# Reshaping a minibinder against phosphoribosyl-AMP cyclohydrolase

A tryptophan on a strand of the target, phosphoribosyl-AMP cyclohydrolase, offered its broad ring to a 93-residue minibinder, whose fourth helix supplied most of the starting contacts.

Target sequence: MFCNLSPMIDFDALKSEKGLILAVVQDQLSREVLMCAYMNREALEKTVETGITHFWSRSRQQLWKKGETSGHVQKVKEIRVDCDMDSLLLLVEQVGGACHMGYRSCFYRNLEGEVVGEKVFEPDEVYKS

Starting binder: QSFKELMDELLKRFKKSQDKVMMRNVIKEMYEVFKKYSKDPDVISEAEQIIKSPDEDFDESDYEYFIEIAYKAMNKIIKGEEEVIEEDKKENQ

In silico complex, binder last:
């Protein structure tokens, strides 16, 4: 008899690469893609627990709470898994902008190098304190 | 002054960088400036971990980290509020 577990999709169900999975972050209203970054198990679990996006910094070997210093956090509304189970789509309410240089989206330049994204804050005004 | 001018130049180069090699090099230069002017041992230690990591481990979290601490450090110096991390804060005893 199968143990009757009705699993939430947890990190073990995902096809990670060296313990990391790519997370794509999308504005839940405009559907603009804001950024992508890697999550490990701890980052995904913390994201689900708090409702705020957390990623994994490989260089620092620690959690990275998006927007912790700036206040430009990403409030999770839904997490979707792609069909190959190797990436996540996070639908979020983005406070301010996702890009540290002041743009709403980190995808603010096209391949010609032109700025095509919306600038929504000045970094020096956010980090004055 | 010298710190602000150096960091302003580095932030402009970072903003105009068009590949990860250029961005990585700017971050390395920012680290050397931080090491010279910052007294915060936690910031220096975290920045050092990033710089010593392999290139394949370098990602957007590092860009966000360095940009945030760069603007914080510049703003503190501009306001004359840069706090030196010394044990001799005259409080207590």
């Amino acid at each position: 008899m199968f143990c009757n577990l009705s699993p939430m999709i947890d990190f073990d169900a995902l096809k990670s690469e060296k313990g990391l999975i790519l997370a794509v972050v999308q504005d839940q209203l405009s559907r603009e893609v804001l950024m992508c970054a890697y999550m490990n198990r701890e980052a995904l679990e913390k994201t689900v627990e708090t409702g705020i996006t957390h990623f994994w910094s490989r260089s620092r070997q620690q959690l990275w709470k998006k927007g912790e210093t700036s206040g430009h956090v990403q409030k999770v509304k839904e997490i979707r898994v792609d069909c190959d189970m190797d990436s996540l789509l996070l639908l979020v309410e983005q406070v301010g902008g996702a890009c540290h240089m002041g743009y709403r989206s980190c995808f603010y330049r096209n391949l010609e190098g032109e700025v095509v994204g919306e600038k929504v804050f000045e970094p020096d005004e956010v980090y004055k304190s | 002054q010298s710190f602000k001018e150096l960091m302003d130049e580095l932030l402009k180069r970072f903003k105009k960088s068009q590949d990860k090699v250029m961005m990585r090099n700017v971050i390395k230069e920012m680290y050397e400036v931080f090491k010279k002017y910052s007294k915060d041992p936690d910031v220096i230690s975290e920045a050092e971990q990033i710089i010593k990591s392999p290139d394949e481990d370098f990602d957007e979290s590092d860009y966000e980290y360095f940009i945030e601490i760069a603007y914080k450090a510049m703003n503190k110096i501009i306001k004359g509020e840069e706090e030196v991390i010394e044990e001799d804060k005259k409080e207590n005893q």

All structures and binding outcomes here were predicted by computer, not measured. Each mutant was made from, and compared with, the best binder so far, called the reference. Mutated residues always belong to the binder.

## Mutant 1

Glu60→Ile/Tyr71→Gln altered helix 4, where Glu60 grazed target Cys36, Trp64 and Cys106, and Tyr71 lay against target Pro123, Asp124 and Tyr127. The binder ended up with weaker predicted binding. No reliable pose emerged; losing the aromatic ring may have contributed.

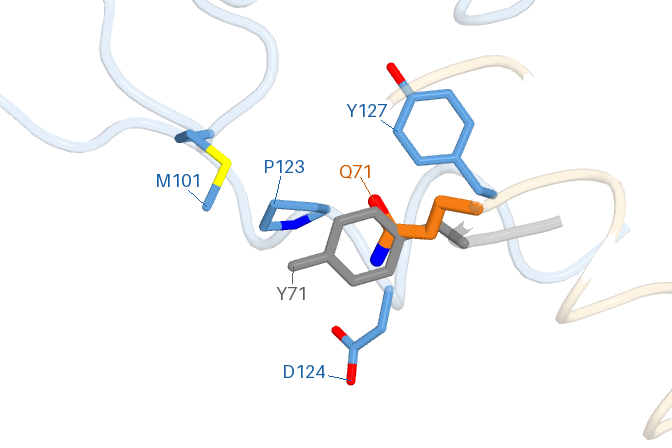
Tyr71→Gln overlaid on the reference pose (old side chain gray, new orange), with target Pro123, Asp124 and Tyr127 in blue. Only one of the repeated predictions is pictured each time, with dashes for its possible hydrogen bonds; some don't hold up in repeat predictions, and the text doesn't count them.

## Mutant 2

Gln49→Lys/Glu68→Arg replaced a glutamine skimming target Ser59 and Arg60, and a glutamate that hydrogen-bonded to target Thr69 and touched Tyr127. Predicted binding strength persisted at about the same level, and the reference stayed. No dependable pose was available to explain this tolerance.

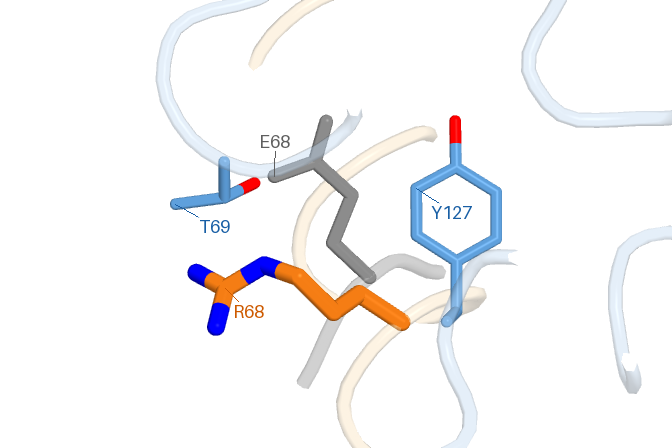
Glu68→Arg beside target Thr69 and Tyr127.

## Mutant 3

Phe14→Leu/Tyr65→Phe changed two aromatics: Phe14 in helix 1 rested on target His100 and Met101, and Tyr65 in helix 4 on target Arg60. The prediction classed this mutant as affinity-enhancing, and it became the reference. Leu14 had no steady contact and Phe65 only brushed Arg60, but binder Glu46 and Asp57 now met target Arg60 and Ser59, respectively. The smaller side chains perhaps let the binder settle against that loop.

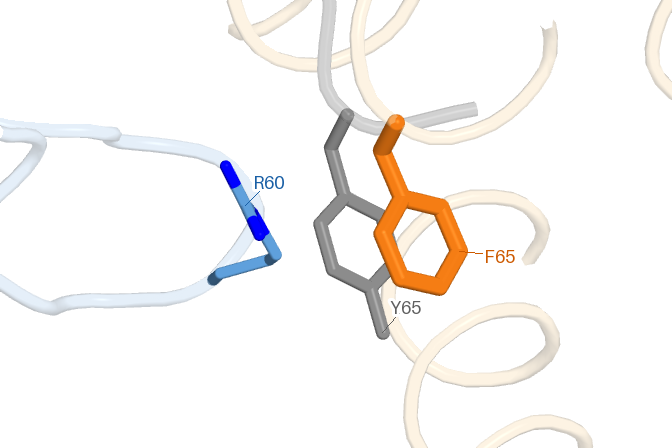
Tyr65→Phe beside target Arg60.

## Mutant 4

Glu68→Tyr replaced the helix 4 hydrogen-bond partner of target Thr69. Predicted binding moved downward. Tyrosine still touched target Thr69 and Tyr127 but lacked the hydrogen bond, a plausible cost. Binder Ser61 gained a hydrogen bond to target Arg60, while binder Glu46 lost one to target Gln62.

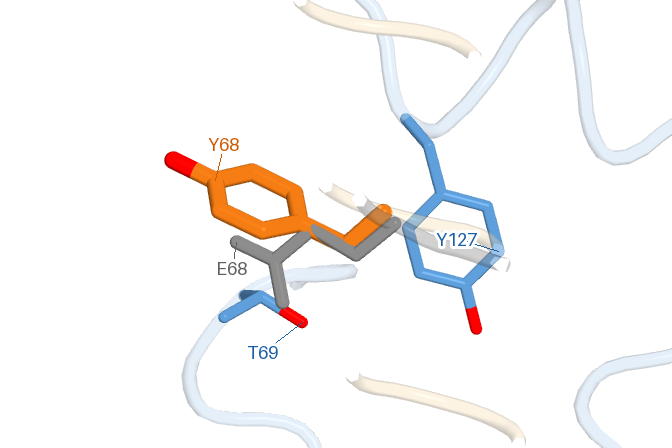
Glu68→Tyr with target Thr69 and Tyr127.

## Mutant 5

Glu46→Asp/Ser53→Ala/Asp59→Val shortened a helix 3 glutamate that salt-bridged target Arg60 and hydrogen-bonded to Gln62. In the binder's loop, Ser53 touched target Ser59, and Asp59 grazed target Trp56 and Trp64. These mutations severely undermined the modelled interaction. The pose was uncertain; aspartate may have been too short to reach both partners.

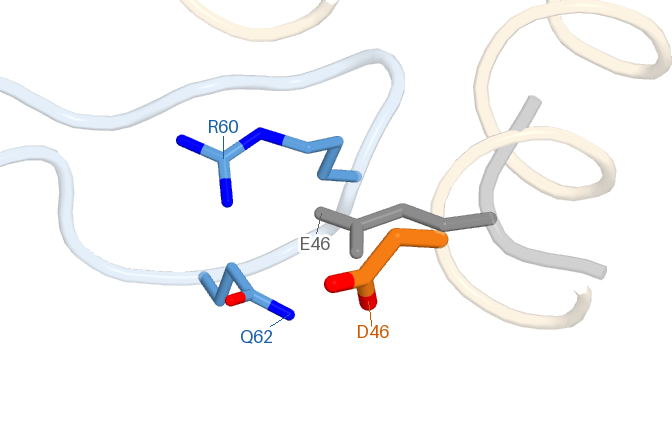
Glu46→Asp with target Arg60 and Gln62.

## Mutant 6

Glu60→Tyr replaced a residue that, in this reference, contacted target Trp64 and Cys106, salt-bridged Lys66 and hydrogen-bonded to His100. The mutation merited attention because, alone, it greatly impaired predicted binding. No clear pose resulted. A rigid ring probably fitted poorly while sacrificing the carboxylate's bonds.

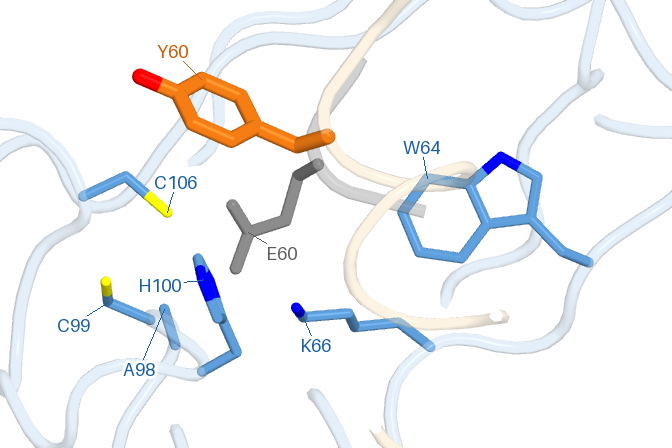
Glu60→Tyr among target Trp64, Lys66, His100 and Cys106.

## Mutant 7

Lys16→Glu/Glu60→Phe/Asp62→Tyr changed that same glutamate, a lysine without steady contacts, and an aspartate hydrogen-bonded to target Ser59. The binder was predicted to bind far worse. It could not be placed reliably, consistent with an aromatic being unsuitable at position 60, although the other mutations may also have mattered.

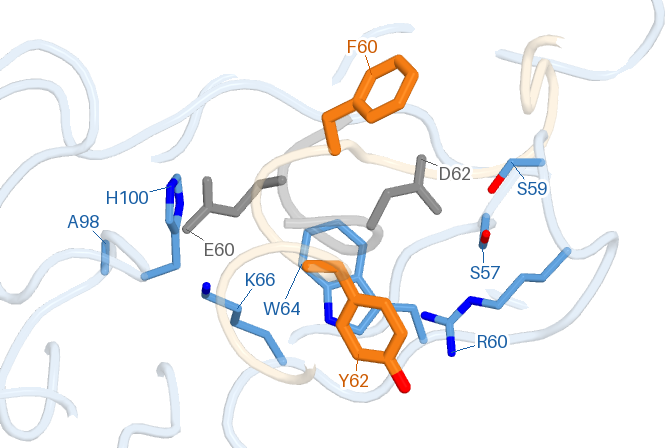
Glu60→Phe/Asp62→Tyr overlaid on the reference pose, with target Ser59, Trp64, Lys66 and His100.

## Mutant 8

Ser53→Thr/Phe65→Gly altered the serine against target Ser59 and the ring brushing target Arg60. Computed binding strength shrank sharply. The new contacts were unresolved, but glycine could have loosened helix 4, or threonine crowded the loop.

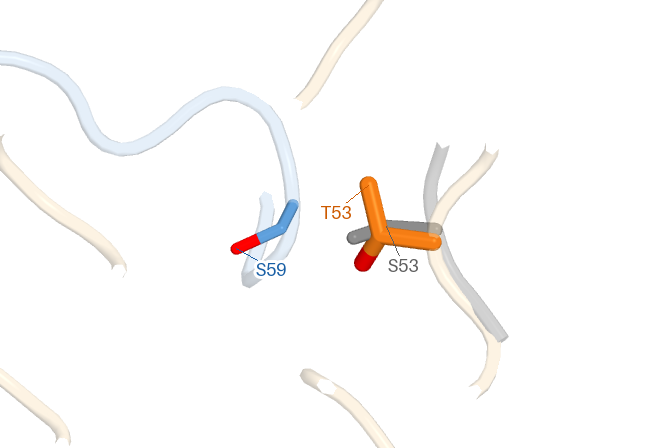
Ser53→Thr beside target Ser59.

## Mutant 9

Asp59→Ser/Ile67→Thr replaced the aspartate near target Trp56 and Trp64, and a helix 4 isoleucine nestled against target His100, Met101 and Tyr127. The predicted classification was strongly affinity-reducing. No trustworthy pose emerged; small, polar threonine would probably cover that largely hydrophobic patch poorly.

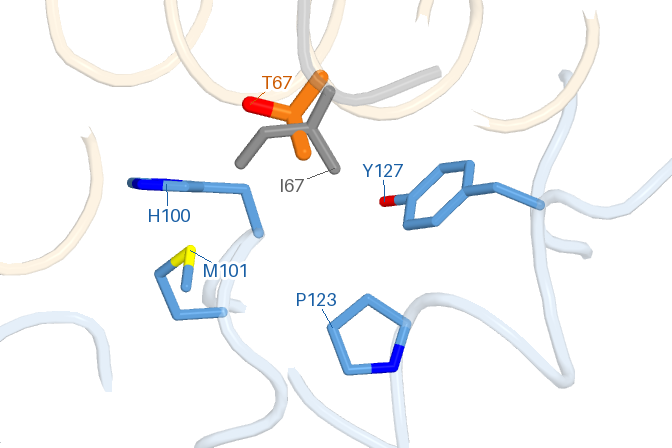
Ile67→Thr overlaid on the reference pose, with target His100, Met101 and Tyr127.

## Mutant 10

Gln18→Arg/Glu46→Arg changed a loop glutamine skimming target Arg109 and Gly113, and the acidic partner of target Arg60. Predicted binding went steeply downward. Placement was uncertain, but both new arginines could have faced repulsion from target arginines.

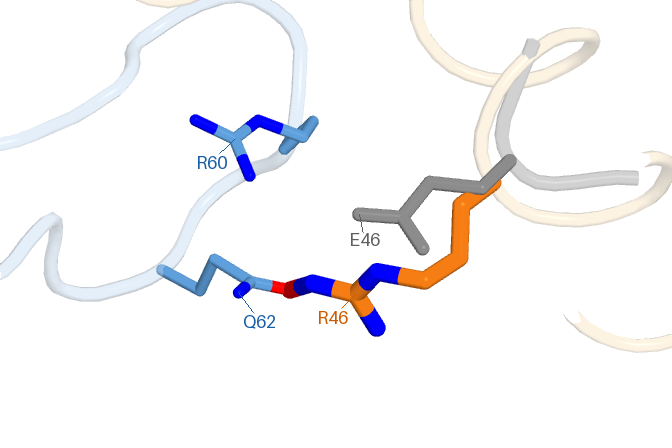
Glu46→Arg with target Arg60 and Gln62.

## Mutant 11

Glu46→Arg/Ile67→Val/Lys72→Glu altered the salt bridge to target Arg60, the isoleucine on target Met101, and a lysine grazing target Thr69 and Tyr127. Together they greatly weakened the computed interaction. Without a reliable pose, charge repulsion at position 46 and reduced packing at 67 remained plausible but inseparable causes.

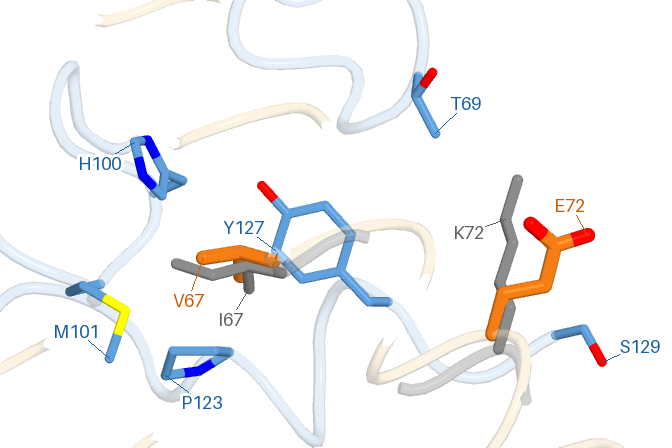
Ile67→Val/Lys72→Glu with target Thr69, His100, Met101 and Tyr127.

## Mutant 12

Ser61→Ile enlarged a helix 4 residue lying against target Trp64. This single mutation was instructive because it severely impaired predicted binding. No convincing pose remained, suggesting too little room beside the tryptophan for a branched hydrophobic group.

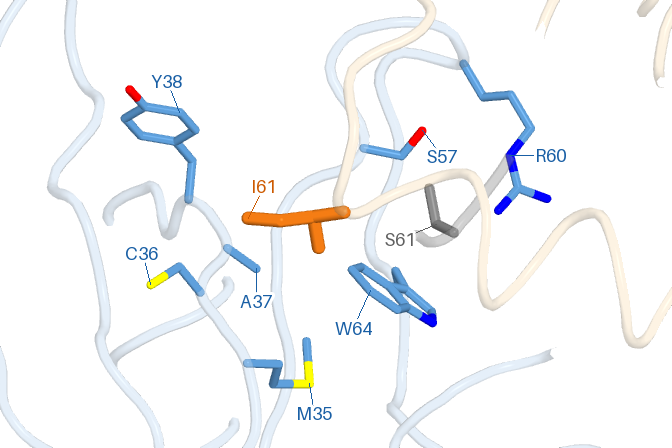
Ser61→Ile overlaid on the reference pose, with target Ser57, Arg60 and Trp64.

## Mutant 13

Lys15→Tyr/Ser61→Asp/Phe65→Tyr changed a helix 1 lysine touching target Met101 near the like-charged Lys119, plus the neighbours of target Trp64 and Arg60. Expected binding ended up far worse. The pose was unresolved. Tyr65 had been accommodated in the starting binder, so suspicion fell more on the other two mutations.

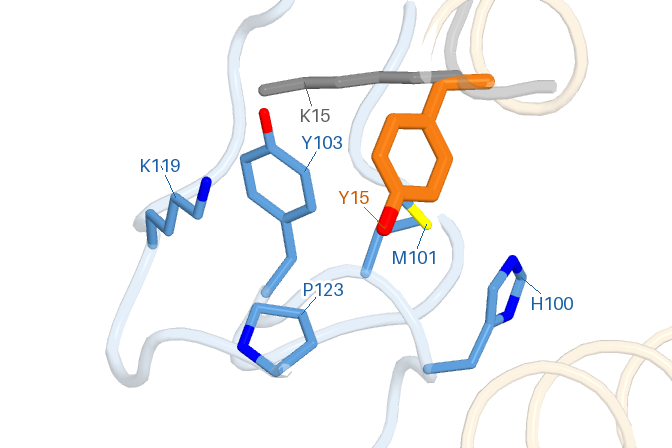
Lys15→Tyr overlaid on the reference pose, with target Met101 and Lys119.

## Mutant 14

Gln49→Lys/Tyr63→Glu/Ile78→Glu replaced a helix 3 glutamine hydrogen-bonded to the backbone of target Arg60, a helix 4 tyrosine against target His100, and an isoleucine without steady contacts. Predicted binding strength grew, making this the reference. Lys49 still touched Arg60, Glu63 added a hydrogen bond to His100, and Glu78 found no steady partner. Binder Glu64 also gained a hydrogen bond to target Tyr127. The new bonds may have helped, though no mutation was isolated.

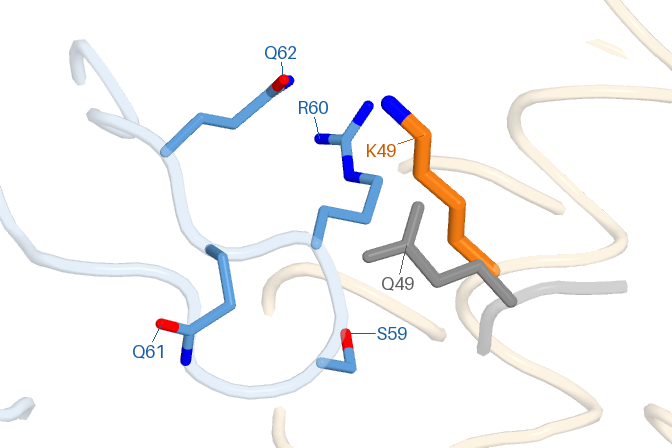
Gln49→Lys beside target Ser59, Arg60 and Gln62.

## Mutant 15

Glu60→Met/Met74→Ile replaced the glutamate touching target Trp64 and His100 and salt-bridging Lys66, plus a helix 4 methionine lacking steady contacts. The pair was classed as affinity-enhancing in the prediction and carried forward. Met60 lay against target Met35, Trp64, His100 and Cys106, while Ile74 had no steady partner and binder Glu64 lost its bond to target Tyr127. Flexible methionine plausibly filled a pocket that aromatic rings could not, offsetting the lost salt bridge.

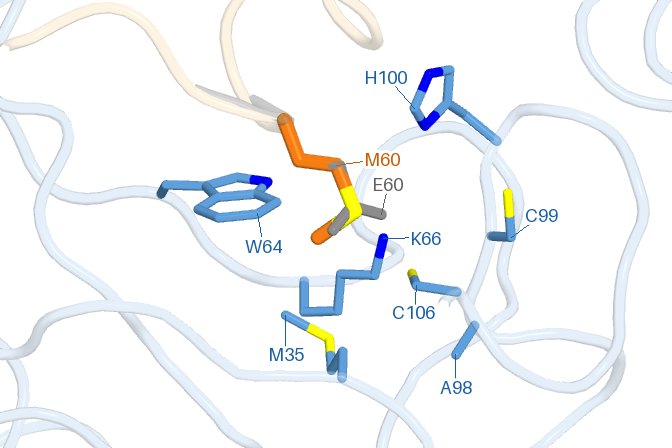
Glu60→Met among target Met35, Trp64, His100 and Cys106.

## Mutant 16

Ser53→Glu/Ile67→Phe enlarged the serine against target Ser59 and the isoleucine against target His100, Met101 and Tyr127. Modelled binding turned sharply downward. No secure pose was found; either side chain may have overfilled its space.

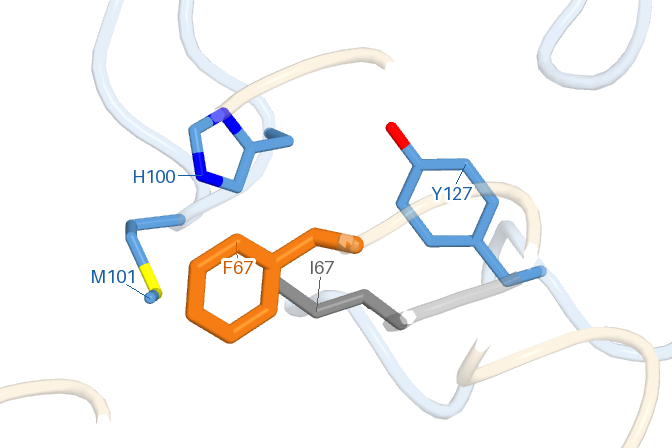
Ile67→Phe overlaid on the reference pose, with target His100, Met101 and Tyr127.

## Mutant 17

Asn75→Gly removed a helix 4 side chain resting on target Lys128. The mutation reinforced the predicted interaction and was kept. Gly75 scarcely reached Lys128, but binder Ile74 now leaned on it, and binder Asp57 met target Ser59. Removing bulk may have allowed closer seating.

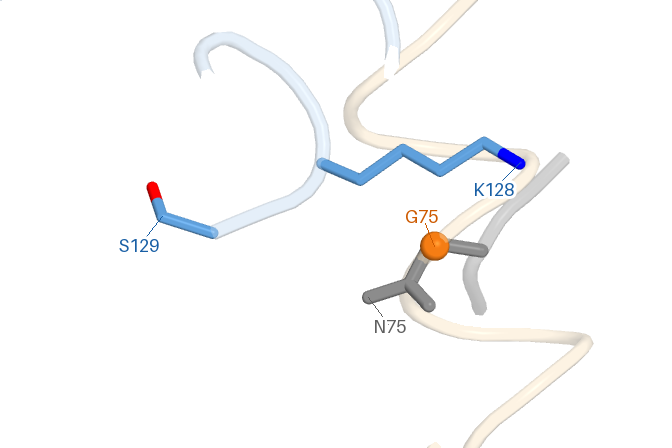
Asn75→Gly beside target Lys128 and Ser129.

## The resulting binder

Mutant 17 was the overall best, with a confidently modelled interface and far better predicted binding than the start. It carried Phe14→Leu/Gln49→Lys/Glu60→Met/Tyr63→Glu/Tyr65→Phe/Met74→Ile/Asn75→Gly/Ile78→Glu.

Final binder: QSFKELMDELLKRLKKSQDKVMMRNVIKEMYEVFKKYSKDPDVISEAEKIIKSPDEDFDMSDEEFFIEIAYKAIGKIEKGEEEVIEEDKKENQ

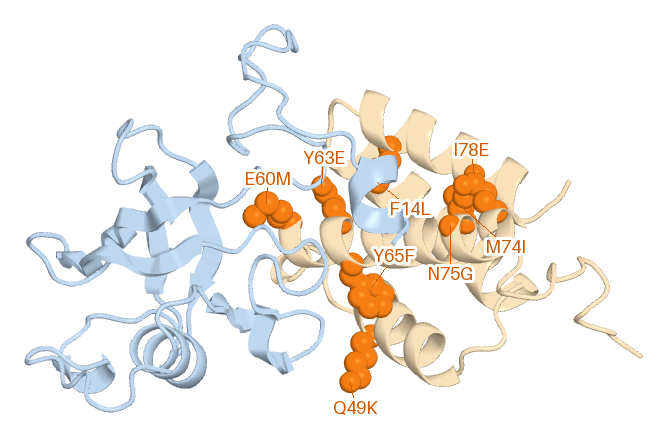
The final complex, with the target pale blue, the binder pale orange and the altered side chains as orange spheres.

## What the target wanted

The predictions favored an interface carried by binder helix 4. It placed flexible, hydrophobic Met60 against target Met35, Trp64 and Cys106, small Ser61 against target Trp64, aliphatic Ile67 against target His100, Met101 and Tyr127, and aromatic Tyr71 against the target's terminal helix. Nearby, glycine was preferred to asparagine at binder position 75.

Acidic side chains surrounded this core. Binder Glu46, Glu64 and Glu78 formed salt bridges with target Arg60, Lys66 and Lys128, respectively, while binder Asp62, Glu63 and Glu68 hydrogen-bonded to target Ser59, His100 and Thr69.

Single mutations argued against tyrosine at binder positions 60 and 68 and isoleucine at 61. Less conclusively, because the mutations came in combinations, the predictions favored keeping Ser53, Ile67 and Tyr71, and avoiding a shorter or positively charged side chain at position 46.